# Designing a nanobody against Cpp29

The target is Cpp29, from Helicobacter.

Target sequence: MFGTRFELDEEKILREDIYDLDEMYAKIEELATKRAGLTKVSKNHYEFRGEKNAQAHLGILVFNCLKHCDWFAKNVKSWDWLGDSNNPNYVGDLIALFQKDKDNEIWQNRQ

Starting nanobody, numbered sequentially along the chain: QVQLVESGGGLVQTGGSLRLSCAASGRISSIVALGWFRQAPGKEREFVSSIYRILPFTFYANSVKGRFTISRDNAKNTVYLQMNSLKAEDTAVYYCAAALEATDEYYDPSVYAYWGQGTQVTVSS

Predicted complex (target, then binder):
């Protein structure tokens, strides 16, 4: 089963008081479910999974939505993709992948 | 601008194998996915396979599943299509294509912004 999960730096978000924490979670959920077609996992608030076409839908969330979000890049503590064609239990680090992409200024300057 | 150059086409007998390459240049960071399409004479261009540039997610047309394998080498900005167990119906011009956004309609040529010139694959019986 393919999906994604993340952890926000809640202490940073609350301390800096630039963004409302609940509004940030609500926006991520909107992007993951309504834009990307993923399903929120009820056991884990910050995890989203797909069924049919899951890898294509995950690509929509990752590349079309969250990759471009400065507010997400600056406040996410961990962000993983879950599953691989050869290993359904694979966990990959999305932050590390985008930081290797030297032309992506948002993720290069996230901190 | 992105430029795509295919290579590796040729003439092969039924049951044989070929490996196609697609070298990308230009604004590589704008590419979300690279794919292969093919067009036989008198037919529409059809989806073969695609792969995300960064994530290791791959997609295949049902007609090639189990016979073709897409892969990438990001150090060389190159995508490969390993074609095994070739059949006469695989004869076509094979095109490399690049998408600038992800989509669940990855099989639709209209979602790809850049195209190569094509490489001919001919499978003789």
């Amino acid at each position: 089963m393919f999906g994604t999960r993340f952890e926000l730096d809640e202490e940073k978000i609350l301390r800096e008081d630039i963004y409302d924490l609940d509004e940030m979670y609500a926006k991520i959920e909107e992007l993951a479910t309504k834009r990307a077609g993923l399903t929120k996992v009820s056991k884990n608030h910050y995890e989203f999974r797909g069924e049919k076409n899951a890898q294509a839908h995950l690509g929509i969330l990752v590349f079309n939505c969250l990759k471009h979000c400065d507010w997400f890049a600056k406040n996410v503590k961990s962000w993983d993709w879950l599953g691989d064609s050869n290993n359904p239990n694979y966990v990959g680090d999305l932050i590390a992948l985008f930081q290797k992409d030297k032309d992506n200024e948002i993720w290069q300057n996230r901190q | 601008q992105v430029q795509l150059v295919e290579s590796g086409g040729g003439l092969v007998q039924t049951g044989g194998s070929l490996r196609l390459s697609c070298a990308a240049s230009g604004r590589i960071s704008s590419i979300v996915a690279l794919g292969w399409f093919r067009q036989a004479p008198g037919k529409e261009r059809e989806f073969v396979s695609s792969i995300y540039r960064i994530l290791p997610f791959t997609f295949y047309a049902n007609s090639v599943k189990g016979r073709f394998t897409i892969s990438r080498d990001n150090a060389k900005n190159t995508v490969y299509l390993q074609m095994n167990s070739l059949k006469a119906e695989d004869t076509a011009v094979y095109y490399c294509a690049a998408a600038l956004e992800a989509t669940d309609e990855y099989y639709d040529p209209s979602v790809y912004a850049y195209w190569g010139q094509g490489t001919q694959v001919t499978v003789s019986s």

Every structure and binding outcome here comes from computer prediction rather than measurement.

## The CDR loops and the target's Phe63 region

Suppose we introduce A102I: what happens to binding? Binder Ala102 rests against target Gly59 and Ile60, and its backbone hydrogen-bonds to target Asn64. Predicted binding drops sharply, and the starting design stays. The mutant has no reliable docked position, probably because branched isoleucine cannot fit where alanine lies close against a helix.

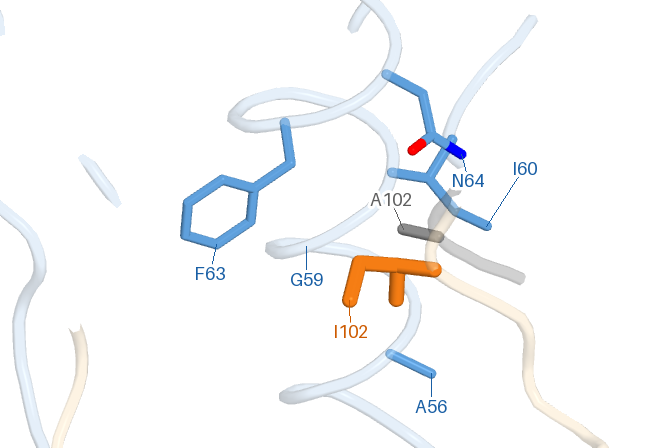
A102I near target Gly59, Ile60 and Asn64, with the old side chain gray, the new one orange and target residues blue. In every panel, a dashed line is a polar contact in that particular model; the description keeps to bonds found in a majority of the models.

Would L55Y with P56N be expected to raise or lower binding? Binder Leu55 sits among target Phe63, Trp81, Leu94 and Leu97, and binder Pro56 touches that same tryptophan. Lower it, most likely, and by a lot. No convincing complex emerges. Tyrosine may be too large for this hydrophobic patch, or the loop may need proline's rigidity.

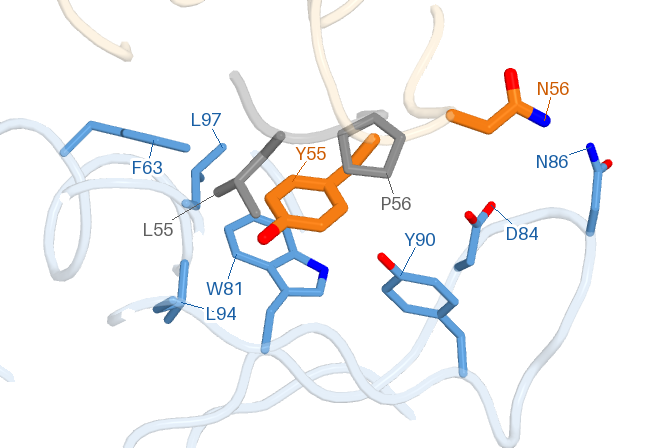
L55Y and P56N near target Phe63, Trp81, Leu94 and Leu97.

Would V32Y with L55F strengthen the grip? Binder Val32 and Leu55 both lean on target Phe63. No, the modelled grip is far weaker, and the nanobody's placement becomes uncertain. Phenylalanine keeps position 55 hydrophobic, so crowding by either new ring is a plausible cause.

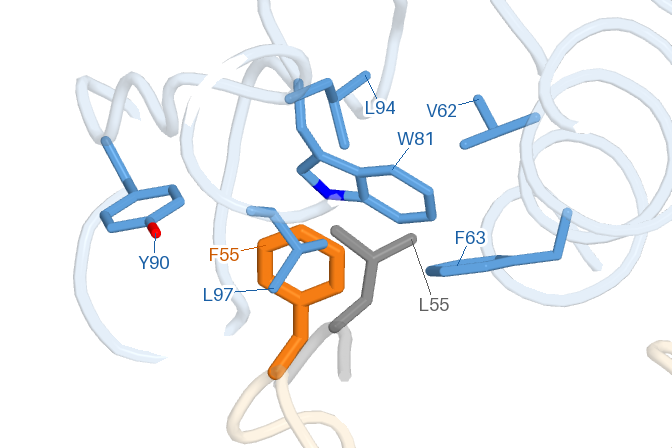
L55F beside target Phe63, Trp81, Leu94 and Leu97.

What happens if we go with R53D and L55K? Binder Arg53 forms a salt bridge with target Asp101 and lies near the like-charged target Lys67, while Leu55 occupies the hydrophobic patch. Predicted binding gets much weaker, with no dependable binding mode. Aspartate could repel Asp101, and lysine would bring a charge among nonpolar side chains.

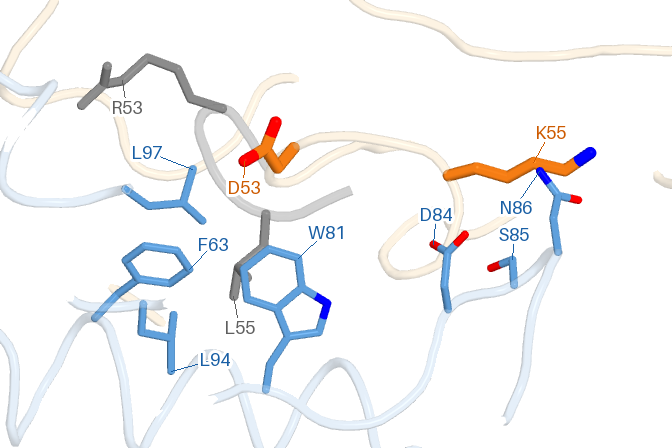
L55K and R53D, laid onto the earlier design's pose, with target Phe63, Trp81 and Leu97.

If only improvements are worth keeping, does I54L qualify? Binder Ile54 touches target Phe63 and Leu97. It qualifies: predicted binding goes up, making this the best design so far. Leu54 keeps those partners and also reaches target Phe98 and Asp101. Elsewhere, binder Tyr52 gains a hydrogen bond to target Gln55's backbone and binder Phe57 meets target Phe2, while binder Ser29 eases off target Asp103. Leucine branches farther from the backbone than isoleucine, which may suit this surface better.

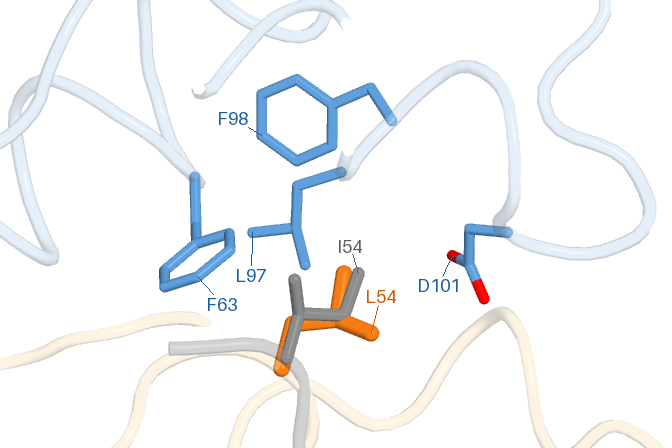
I54L among target Phe63, Leu97, Phe98 and Asp101.

## CDR2 and CDR3 around target Ala56 and Trp81

Say we add L55E and T103V: how does binding respond? Binder Leu55 now contacts target Phe63, Trp81 and Leu97, while binder Thr103 only grazes target Ala56 and Ile60. Computed binding decreases steeply, and the mutant cannot be placed with confidence. Burying a charged glutamate is the likelier problem, though the valine is not tested alone.

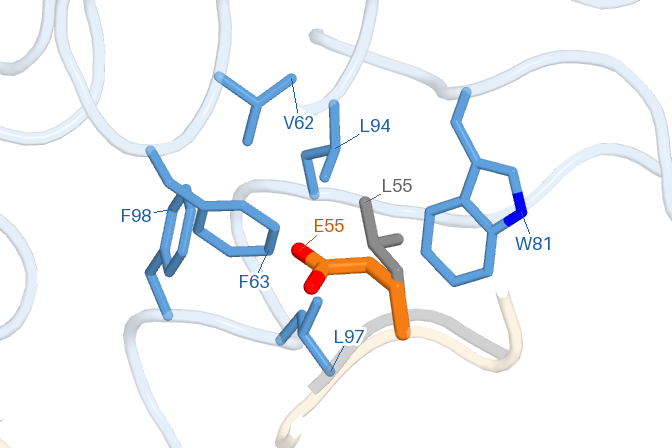
L55E, laid onto the earlier design's pose, with target Phe63, Trp81 and Leu97.

Relative to the best design so far, would R53Y with T103D raise or lower binding? Binder Arg53 pairs with target Asp101, and Thr103 skims target Ala56 and Ile60. The prediction is far lower. Tyr53 finds no lasting partner, Asp103 of the binder stays marginal, and binder Leu54 loses target Phe98 and Asp101. The missing salt bridge may have steadied this stretch of CDR2.

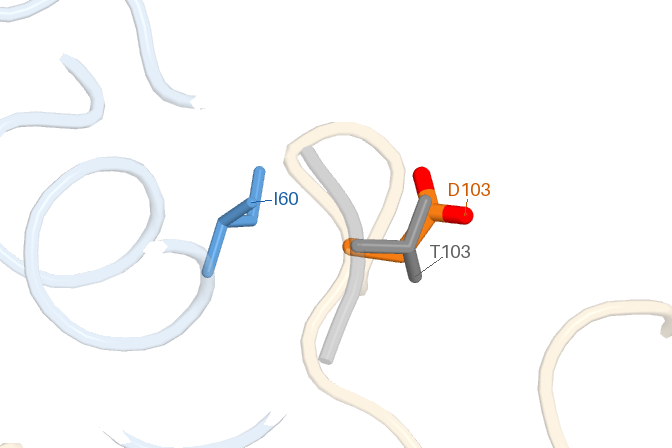
T103D next to target Ile60.

Would P56L with T58N tighten the hold on the target? Binder Pro56 lies against target Trp81, and binder Thr58 brushes target Gln55. No, it is predicted to loosen considerably. Leu56 meets target Asp84 instead, and Asn58 only brushes target Gln55 and Ser85. Binder Tyr52 and Tyr106 lose their contacts with target Ala56, and Leu54 loses target Asp101. Such scattered losses suggest a shifted loop, perhaps for want of proline.

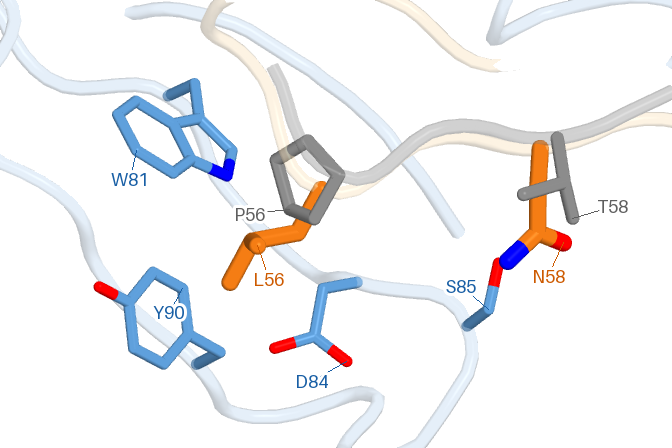
P56L and T58N near target Trp81, Asp84 and Ser85.

What happens to binding with S29F and Y52R? Binder Ser29 lightly touches target Lys67, Lys102 and Asp103. Binder Tyr52 hydrogen-bonds to the backbone of target Gln55 and Ala56 and covers target Gly59 and Phe63. Modelled binding weakens greatly, leaving no trustworthy complex. Flexible, charged arginine is probably a poor substitute for the ring, although Phe29 could contribute.

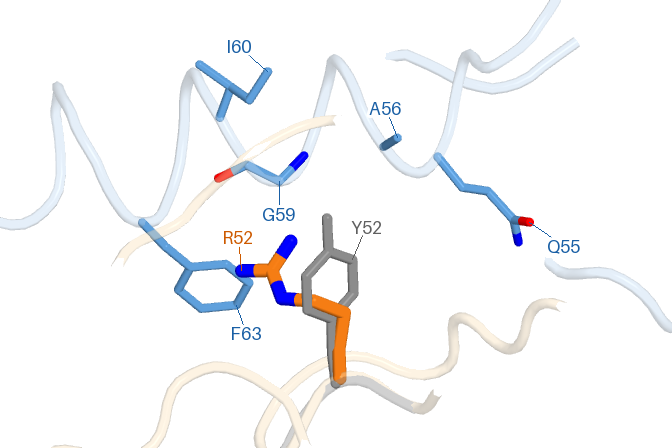
Y52R, laid onto the earlier design's pose, with target Gln55, Ala56, Gly59 and Phe63.

Does A102L earn a place by improving binding? Binder Ala102 still sits against target Gly59, Ile60 and Asn64. It doesn't: predicted binding falls a long way, and docking is again uncertain. With isoleucine and leucine each faring badly as the only substitution, size seems to matter here more than branching.

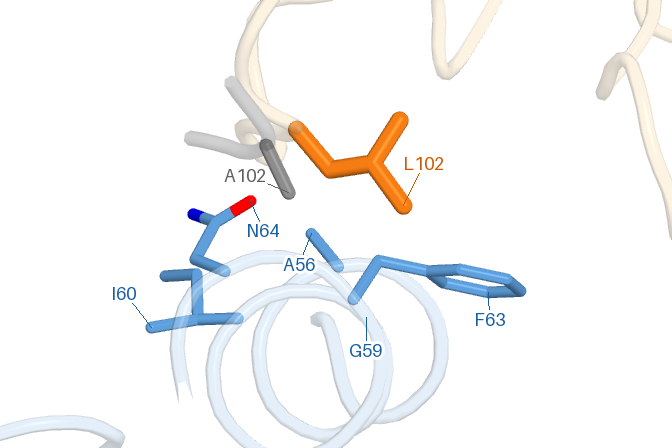
A102L beside target Gly59, Ile60 and Asn64.

Suppose we introduce Y52I and E101A: what follows? Binder Tyr52 combines backbone hydrogen bonds to the target with ring contacts, while binder Glu101 just reaches target Asn64. Expected binding decreases markedly. Ile52 retains only target Phe63, Ala101 stays peripheral, and binder Tyr106 leaves target Ala56. Isoleucine has no hydroxyl, so the lost hydrogen bonds are a likely cause.

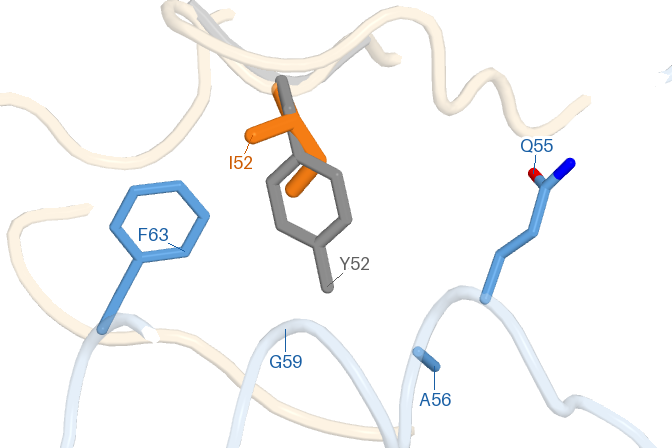
Y52I near target Gln55, Ala56, Gly59 and Phe63.

## The target's Gln55, Asp84 and Asn64 surroundings

Would Y52R with F57I be expected to raise or lower binding? Binder Tyr52 lies along the target helix bearing Gly59, and binder Phe57 contacts target Phe2, Gln55, Leu58 and Trp81. Lower it substantially, most likely. No clear binding position is found. Arginine at 52 has now appeared with two different partners and the same result, which casts suspicion on it without clearing Ile57.

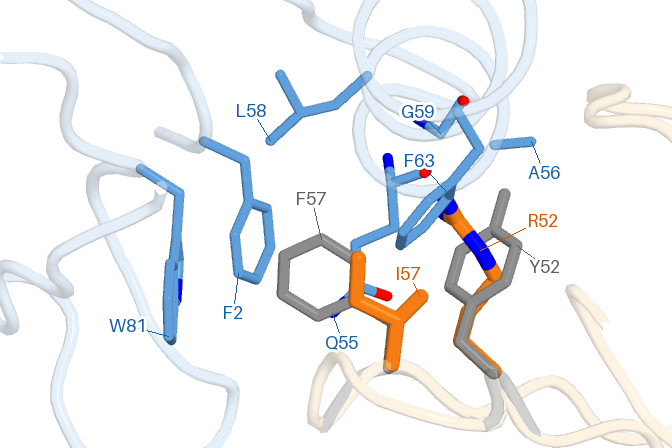
F57I and Y52R, laid onto the earlier design's pose, with target Gln55, Phe63 and Trp81.

Would F57T with D104R strengthen the grip? Binder Phe57 rests on target Phe2, Gln55, Leu58 and Trp81, and binder Asp104 touches target His57. Yes, the predicted grip strengthens, and both substitutions are carried forward. Thr57 hydrogen-bonds to target Gln55 and Asp84, while Arg104 keeps His57 and extends to target Ile60. Binder Leu55 and Pro56 gain target Tyr90. Tyr52 gains target Trp81 but loses its bond to Ala56, and Leu54 leaves target Phe63 and Leu97. A smaller residue at 57 may let CDR2 reseat, but the credit cannot be divided between the substitutions.

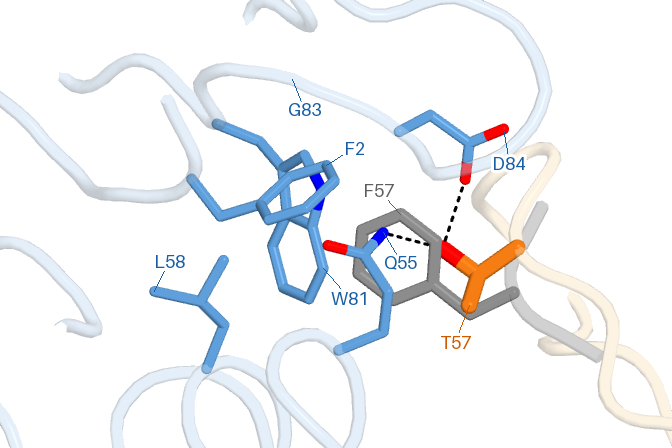
F57T near target Gln55, Trp81 and Asp84.

What happens if we go with F59L and E101R? Binder Phe59 touches target Gln55 and Ala56, and binder Glu101 now rests on target Asn64. Nothing much: predicted binding is roughly unchanged, and neither is kept. Leu59 has no persistent contact, while Arg101 keeps Asn64. Both could be minor changes, or their effects could cancel.

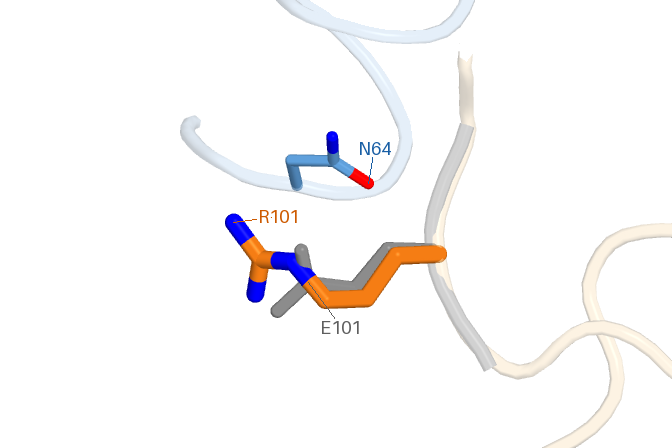
E101R beside target Asn64.

If a mutant must improve binding to stay, does Y106Q qualify? Binder Tyr106 now hydrogen-bonds to target Asn53. It doesn't: computed binding is flat. Gln106 makes the same link, and binder Arg104 adds a backbone hydrogen bond to Asn53. The ring itself appears dispensable.

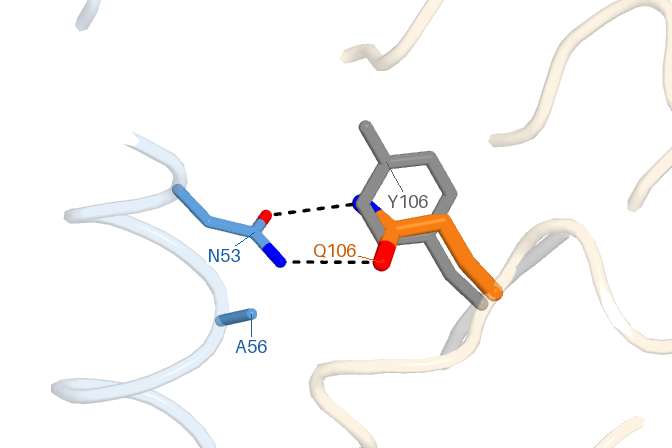
Y106Q near target Asn53 and Ala56.

Say we introduce R53W and T57I: what happens to binding? Binder Arg53 holds its salt bridge to target Asp101, and Thr57 bonds to target Gln55 and Asp84. Predicted binding decreases heavily. Trp53 makes no consistent contact, Leu54 loses Asp101, and Ile57 trades hydrogen bonds for nonpolar contact with target Phe2, Gln55 and Trp81. The broken salt bridge echoes earlier mutants, though isoleucine may share the blame.

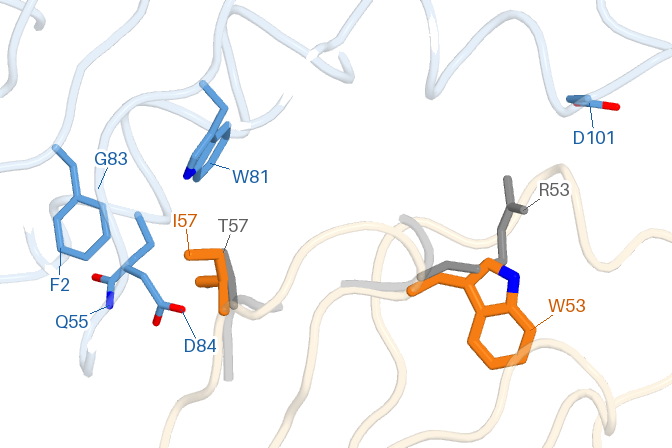
T57I and R53W near target Gln55, Trp81, Asp84 and Asp101.

Would T57V with E101R raise or lower binding? Binder Thr57 hydrogen-bonds to target Gln55 and Asp84, and binder Glu101 touches target Asn64. Raise it, the prediction says, so both are kept. Val57 nestles against target Gln55, Trp81 and Asp84, while Arg101 keeps Asn64 despite nearing the positive target Arg35. Binder Leu55 regains target Leu97 and Thr58 adds a backbone hydrogen bond to Gln55, though Pro56 loses Asp84. Valine has threonine's shape and may suit Trp81 better, but neither substitution is isolated, and the contacts show no clear benefit from arginine.

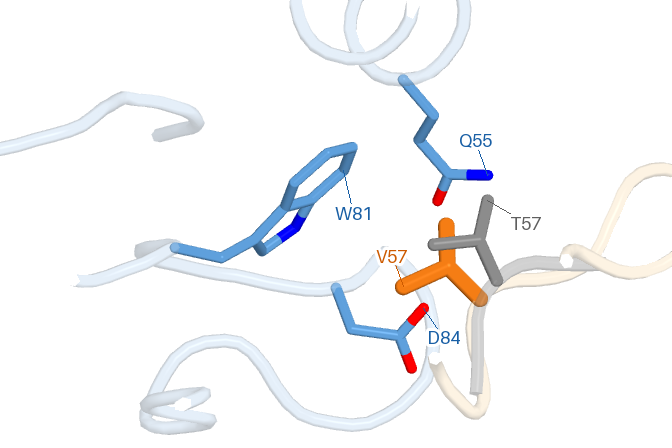
T57V among target Gln55, Trp81 and Asp84.

## What Cpp29 wants from a binder

The best design overall carries I54L, F57V, E101R and D104R. It is predicted to bind far better than the start, with a confidently modelled interface.

Final sequence: QVQLVESGGGLVQTGGSLRLSCAASGRISSIVALGWFRQAPGKEREFVSSIYRLLPVTFYANSVKGRFTISRDNAKNTVYLQMNSLKAEDTAVYYCAAALRATREYYDPSVYAYWGQGTQVTVSS

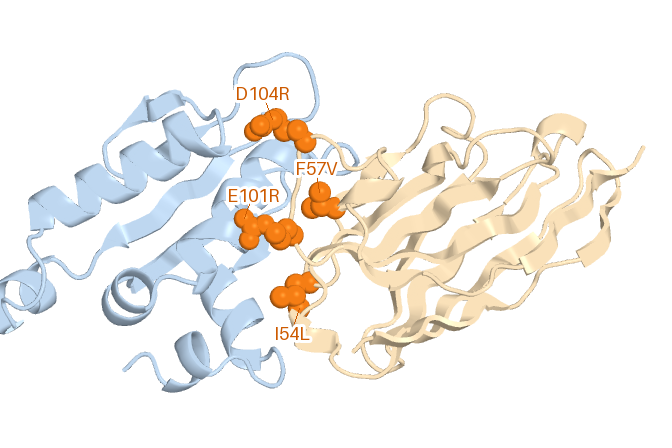
The final complex, with the target pale blue, the binder pale orange and side chains that differ from the start as orange spheres.

The predictions favor an interface carried largely by CDR2. Binder Tyr52 supplies a ring and a hydrogen bond to target Gln55's backbone, and Arg53 supplies a positive charge for target Asp101. Leucine suits position 54, beside target Phe98, and position 55, among target Phe63, Trp81, Tyr90 and Leu97. Proline at 56 probably shapes the loop, and compact valine or threonine fits at 57.

In CDR3, the predictions favor a small residue at 102, against target Gly59 and Ile60. Arginine is accommodated at 101 and 104, and position 106 accepts either tyrosine or glutamine for bonding to target Asn53.

They argue most directly against bulk at 102. They also discourage charged or aromatic residues at 55 and replacing Tyr52, Arg53 or Pro56, although those lessons all come from paired substitutions.